Q: The target is the PRC-barrel domain protein from Methanobrevibacter cuticularis.

Target sequence: MKVTDLIGMVVVDKNGESVGTVNDVDIDENSGSIKEVDLNLNQKIFSDERGVIEFDQIEDISYAVLLNAILDLE

Starting minibinder: SPISEEIKEELIELLEKISPKAAQYADIFIEALEEAGDDEDAVKEILLERLDEDTFNRFQAVFLVPLEHYKKLAN

Backbone model:
Amino acid sequence: MKVTDLIGMVVVDKNGESVGTVNDVDIDENSGSIKEVDLNLNQKIFSDERGVIEFDQIEDISYAVLLNAILDLE
Amino acid sequence: SPISEEIKEELIELLEKISPKAAQYADIFIEALEEAGDDEDAVKEILLERLDEDTFNRFQAVFLVPLEHYKKLAN
């Protein structure tokens, strides 16, 4: 999977709601692993426009990014 | 236009995988595809008419995932 395929992908939390889309990816330059994922948040759910999740919050990446918990930004 | 049962099953399975809650509305989603085809704006309009506003706001982007998949299958 290319990083460009990940950008814009719908992000769905454990509650099954579309919490946003992938805006960018932060890579650990030492390991080459994804460290964080920056999100464009769904403004109909959240007041903030941007959010950040840790890569370990992602359960699966396929047709969508599936989170392993309900996204809580408070 | 009618969508084959095989394609319907594939779209519903995809929807259930990403959001079991949104999958409760799978029949409405399939109806929207049969009426609007693969036109994203038309599908959204039908979904807005047939879902309550809160449900639409929470799940509308989730329905775009199987819609994009349907576009690929319909080719």
């Amino acid at each position: 999977m290319k990083v460009t395929d990940l950008i814009g992908m719908v992000v769905v939390d454990k509650n099954g709601e579309s919490v946003g889309t992938v805006n960018d990816v932060d890579i650990d330059e030492n390991s080459g692993s994804i460290k964080e994922v920056d999100l464009n948040l769904n403004q109909k759910i959240f007041s903030d426009e941007r959010g950040v999740i840790e890569f370990d919050q992602i359960e699966d990446i396929s047709y969508a990014v599936l989170l392993n918990a309900i996204l809580d930004l408070e | 236009s009618p969508i084959s049962e095989e394609i319907k099953e594939e779209l519903i399975e995809l929807l259930e995988k990403i959001s079991p809650k949104a999958a409760q509305y799978a029949d409405i989603f399939i109806e929207a595809l049969e009426e609007a085809g693969d036109d994203e704006d038309a599908v959204k309009e039908i979904l807005l008419e047939r879902l309550d506003e809160d449900t639409f706001n929470r799940f509308q982007a989730v329905f775009l995932v199987p819609l994009e998949h349907y576009k690929k299958l319909a080719n």

All structures and binding effects here are computed, not measured.

Do the binder mutations p.Phe59Pro and p.Gln60Glu disrupt association with the target?

A: Yes, predicted association is disrupted. Neither design docks convincingly, so contacts offer no explanation, though proline may strain helix 4. The starting design remains the parent.

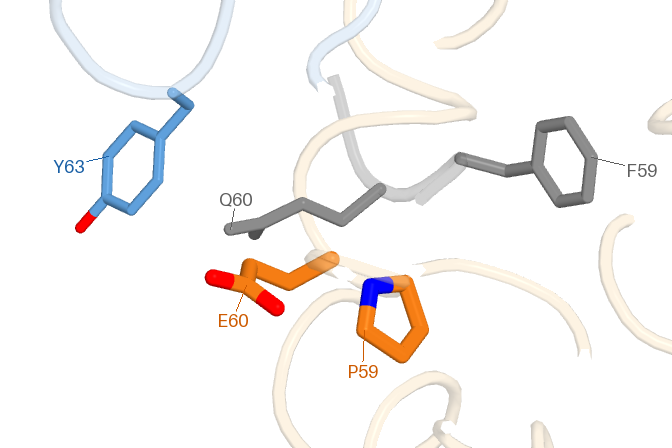
p.Phe59Pro and p.Gln60Glu near target Tyr63, with the old binder overlaid on the new pose (old side chains gray, new orange, target blue). Only one of the repeated predictions is pictured each time, with dashes for its possible hydrogen bonds; the discussion ignores those that don't recur across predictions.

Q: How does the mutant with p.Leu14Trp and p.Ala61Val fare against the parent?

A: It is predicted to fare worse. Both side chains grow, in helices 1 and 4, but without a reliable pose the cause is unclear.

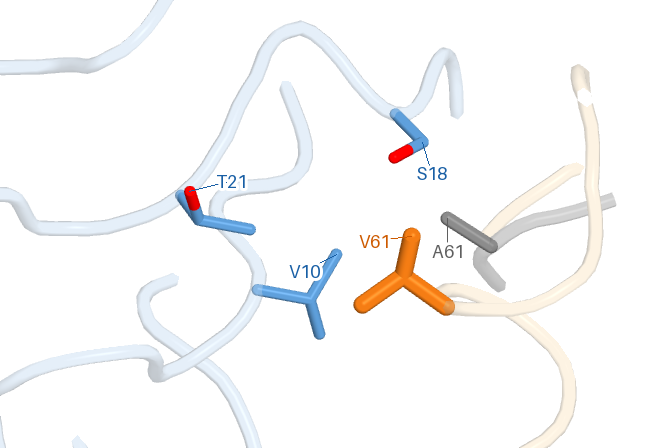
p.Ala61Val near target Val10, Ser18 and Thr21.

Q: Where does p.Ala61Gly with p.Lys72Glu land?

A: Far above the parent in the predictions, and both mutations carry forward. The binder now docks, with the Gly61 backbone hydrogen-bonding to target Ser18, while Glu72 makes no stable contact. Losing a methyl may let helix 4 approach closer, though neither mutation is tested alone.

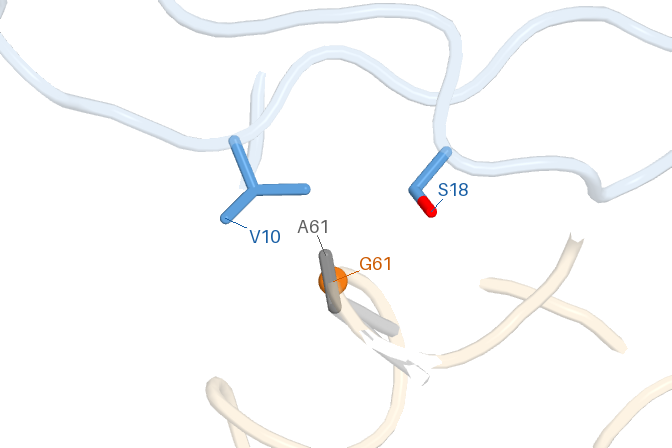
p.Ala61Gly near target Val10 and Ser18.

Q: Can p.Lys17Tyr with p.Ile18Leu out-bind the parent?

A: Yes, it is predicted to, and it becomes the parent. In helix 1, Lys17 only grazes the target, whereas Tyr17 hydrogen-bonds to target Asp60 and rests against Leu66. Its hydroxyl and ring plausibly outweigh the looser contact between binder position 18 and target Leu66.

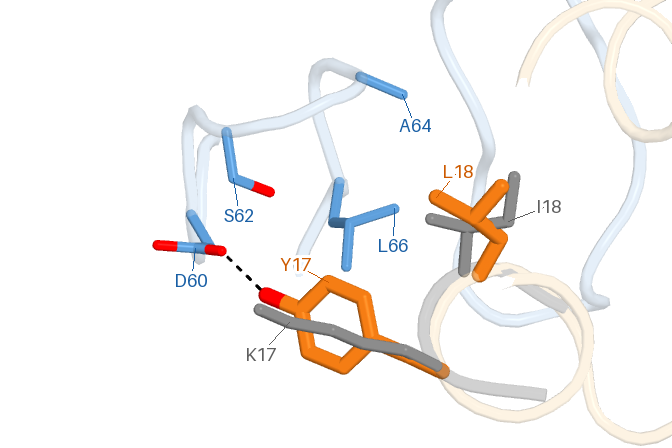
p.Ile18Leu and p.Lys17Tyr near target Asp60, Ser62, Ala64 and Leu66.

Q: Do p.Leu18Tyr and p.Arg58Lys leave binding intact?

A: No, they greatly impair predicted binding. Tyr18 gains hydrogen bonds to target Ser62, Tyr63 and Ala64. In helix 4, however, Lys58 lacks arginine's salt bridge to target Glu17 and its contact with Ile45, and binder Val65 leaves target Val10. Those losses apparently matter more.

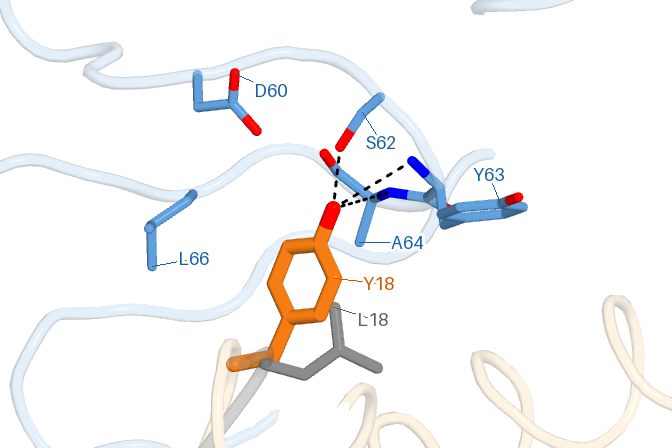
p.Leu18Tyr near target Ser62, Tyr63, Ala64 and Leu66.

Q: Do p.Glu6Ser and p.Gln60Glu disrupt association?

A: No, predicted association is promoted, and both are kept. Position 6 stays off the interface, while position 60 trades a glancing contact with target Ser18 for a salt bridge to Lys44. That pairing may help, although the same mutation loses alongside Pro59 in the undocked starting design.

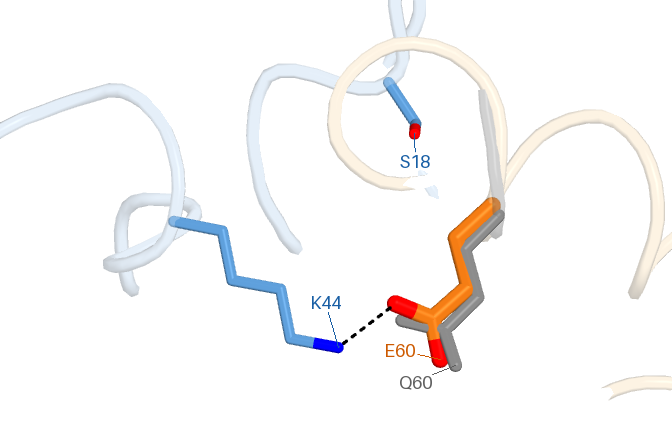
p.Gln60Glu near target Ser18 and Lys44.

Q: How does the mutant with p.Asn57Glu, p.Phe59Tyr, p.Glu60Ala and p.Gly61Ala fare?

A: Far worse than the parent, by prediction. Helix 4 loses backbone hydrogen bonds to target Asn42 and Ser18, the bridge to Lys44, and packing against Gly16 and Ile45. Ala61 does reach target Val10. No single mutation can be blamed.

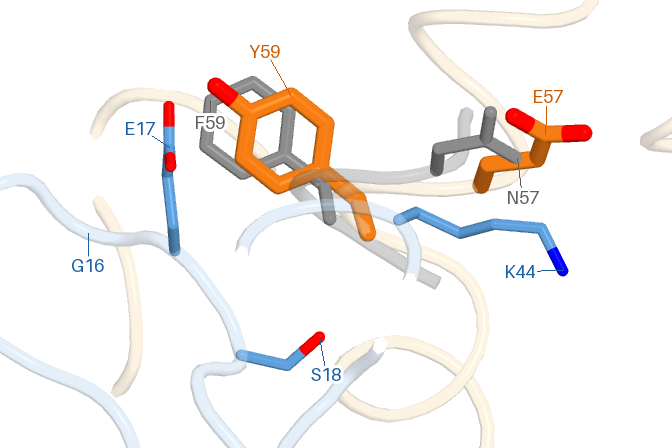
p.Asn57Glu and p.Phe59Tyr near target Gly16, Glu17, Ser18 and Lys44.

Q: Where does p.Ser4Pro with p.His69Lys land?

A: On par in the predictions, so the parent stays. Loop position 4 has no lasting contact either way. Lys69 replaces histidine's packing against target Tyr63 with a hydrogen bond, seemingly an even trade.

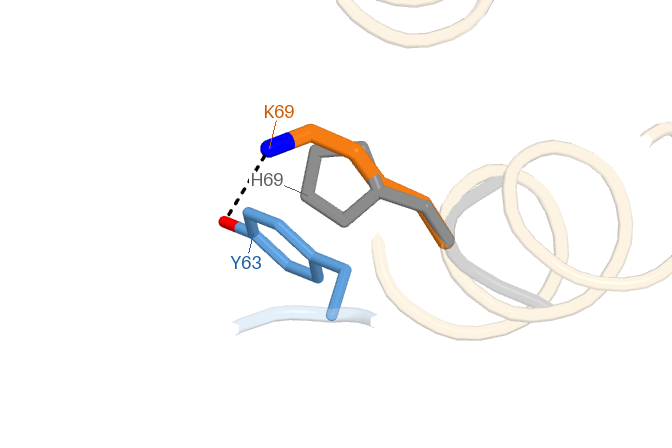
p.His69Lys near target Tyr63.

Q: Can p.Arg58His with p.Val62Tyr out-bind the parent?

A: No, it is predicted to fall far short, and it no longer docks reliably. Histidine probably cannot reproduce arginine's bridge to target Glu17, and tyrosine may be too large where valine sits against target Val12 and Ser18.

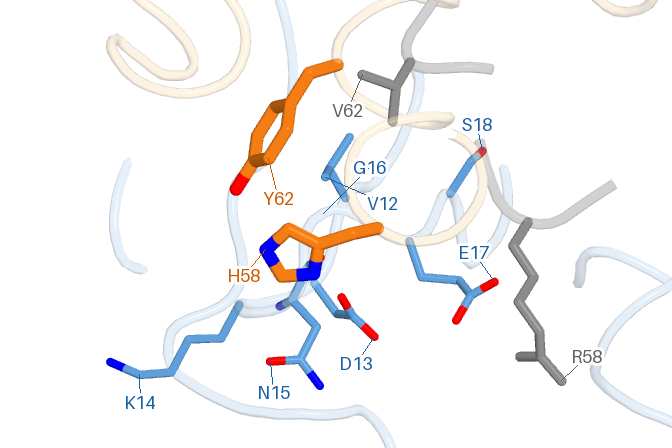
p.Val62Tyr and p.Arg58His near target Val12 through Ser18.

Q: Do p.Leu14Asn and p.Phe56Trp leave binding intact?

A: No, they impair predicted binding. Position 56 still just brushes target Lys44. Asn14 still meets target Tyr63, but binder His69 no longer does. A polar amide may suit that ring less well than leucine.

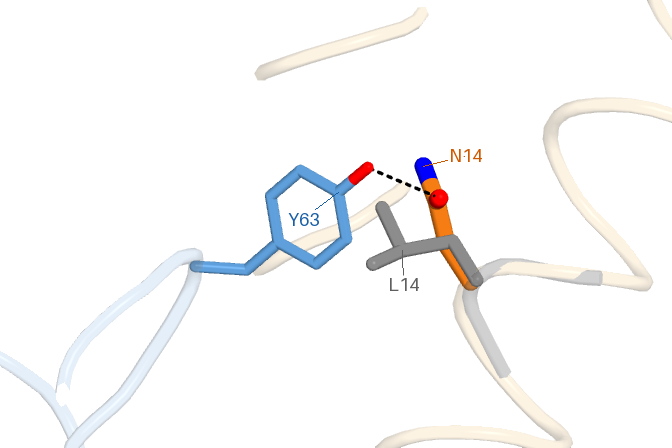
p.Leu14Asn near target Tyr63.

Q: Do p.Leu14Val and p.Val62Tyr disrupt association?

A: Yes, predicted association is severely disrupted, leaving no dependable pose. Valine shortens the side chain facing target Tyr63. Both Tyr62 mutants fail to dock, suggesting crowding near target Val12, though each carries a second mutation.

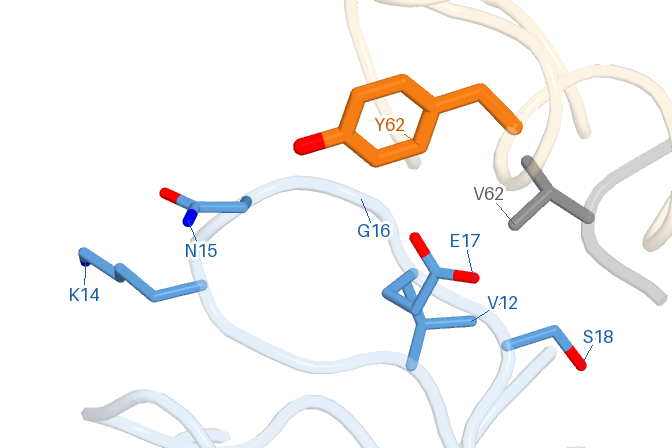
p.Val62Tyr near target Val12, Gly16, Glu17 and Ser18.

Q: How does p.Leu14Asn with p.Arg58Val fare?

A: It is predicted to fare far worse. Val58 keeps the packing and backbone hydrogen bonds but has no charge to pair with target Glu17. Binder Glu60 also loses its salt bridge, and positions 14 and 69 both leave target Tyr63.

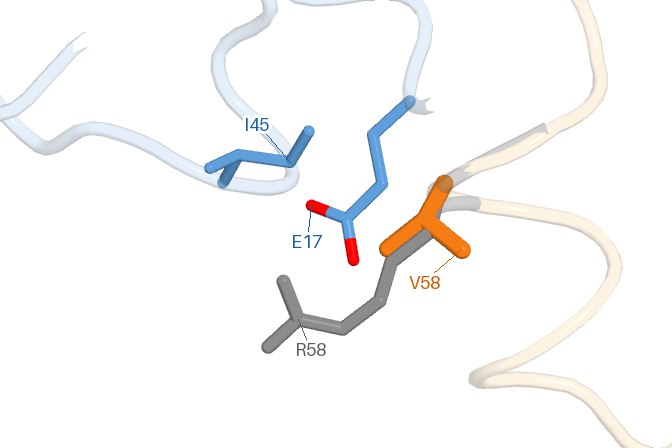
p.Arg58Val near target Glu17 and Ile45.

Q: Where does the mutant with p.Leu14Met, p.Tyr17Arg, p.Arg58Lys and p.Val65Leu land?

A: Far below the parent, as modelled. Met14 still meets target Tyr63, but binder positions 65 and 69 lose it, and Arg17 lacks the hydrogen bond to target Asp60. Lys58 again misses both the salt bridge and target Ile45, suggesting that charge cannot replace arginine's reach and shape.

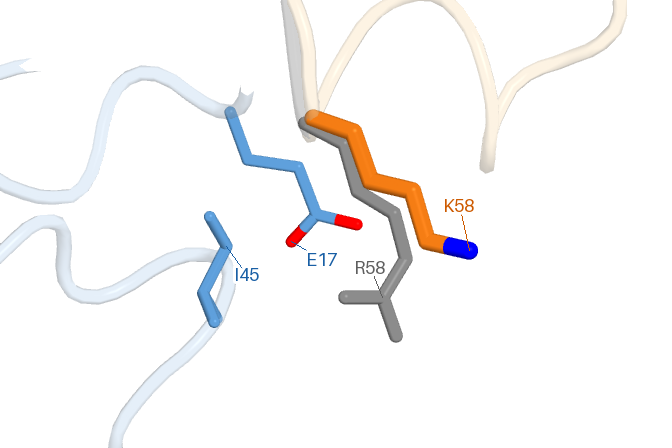
p.Arg58Lys near target Glu17 and Ile45.

Q: Can the mutant with p.Glu31Ser, p.Asp41Asn, p.Phe59His and p.Pro66Ala out-bind the parent?

A: Yes, it is predicted to, and all four carry forward. The contacts do not explain why. His59 only skims target Gly16 and Glu17, where phenylalanine packs, and other losses include the bridge to target Lys44. The other three positions lie off the interface, though removing proline may steady helix 4.

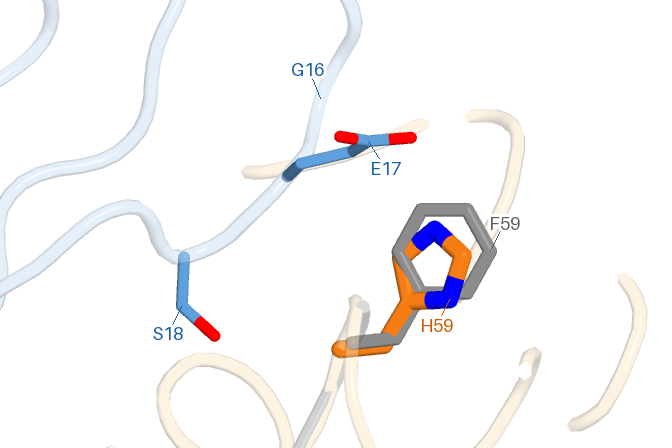
p.Phe59His near target Gly16, Glu17 and Ser18.

Q: Do p.Leu14Ala and p.Asn57Asp leave binding intact?

A: No, predicted binding is impaired. Their contacts with target Tyr63, Asn42 and Lys44 persist, so the reason is uncertain. Alanine may offer the ring too little surface.

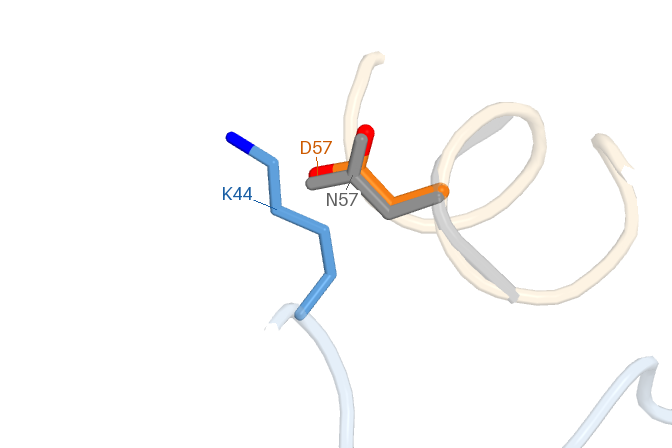
p.Asn57Asp near target Lys44.

Q: Do p.Leu18Phe, p.Arg58Met, p.His59Tyr and p.Val62Asn disrupt association?

A: Yes, severely in the predictions, with no trustworthy pose. Methionine cannot form a salt bridge with target Glu17, and asparagine is a polar partner for target Val12. Either could contribute, as could the added bulk at binder positions 18 and 59.

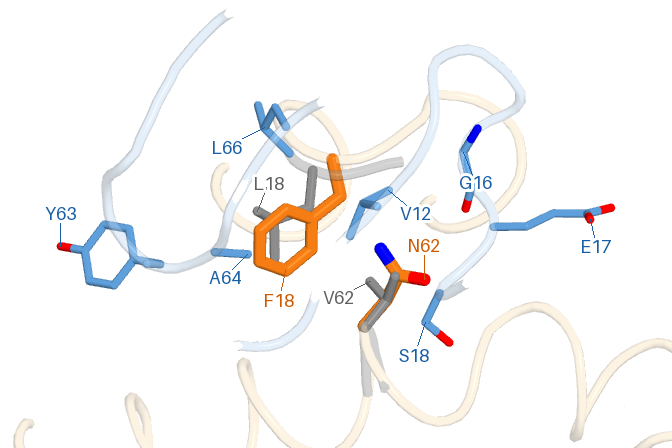
p.Leu18Phe and p.Val62Asn, overlaid on the parent's pose, near target Val12, Ser18, Ala64 and Leu66.

Q: Which design is best overall?

A: The one carrying p.Glu6Ser, p.Lys17Tyr, p.Ile18Leu, p.Glu31Ser, p.Asp41Asn, p.Phe59His, p.Gln60Glu, p.Ala61Gly, p.Pro66Ala and p.Lys72Glu. It is predicted to be far better than the start, with a confidently modelled interface.

Final sequence: SPISESIKEELIELLEYLSPKAAQYADIFISALEEAGDDENAVKEILLERLDEDTFNRHEGVFLVALEHYKELAN

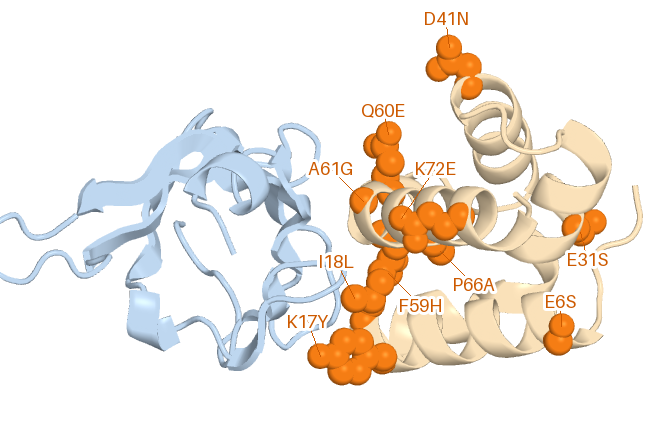
The final complex, with the target pale blue, the binder pale orange and side chains that differ from the start as orange spheres.

Q: What does this target want from a binder?

A: In helix 4, the predictions favor Arg58 against target Glu17 and Ile45, tiny Gly61 beside target Ser18, and compact, nonpolar Val62 on target Val12. Binder Asn57 engages target Asn42 and Lys44, while binder Leu14, Val65 and His69 surround target Tyr63. Tyr17 supplies a hydroxyl for target Asp60 and a ring for Leu66, and binder Ser19 and Lys21 hydrogen-bond to the target's Asn15–Gly16 loop.

The predictions disfavor replacing binder Arg58, even with lysine, enlarging position 61, putting bulky or polar residues at 62, and shrinking Leu14 or making it polar. Because the mutations all come in groups, each preference remains an inference.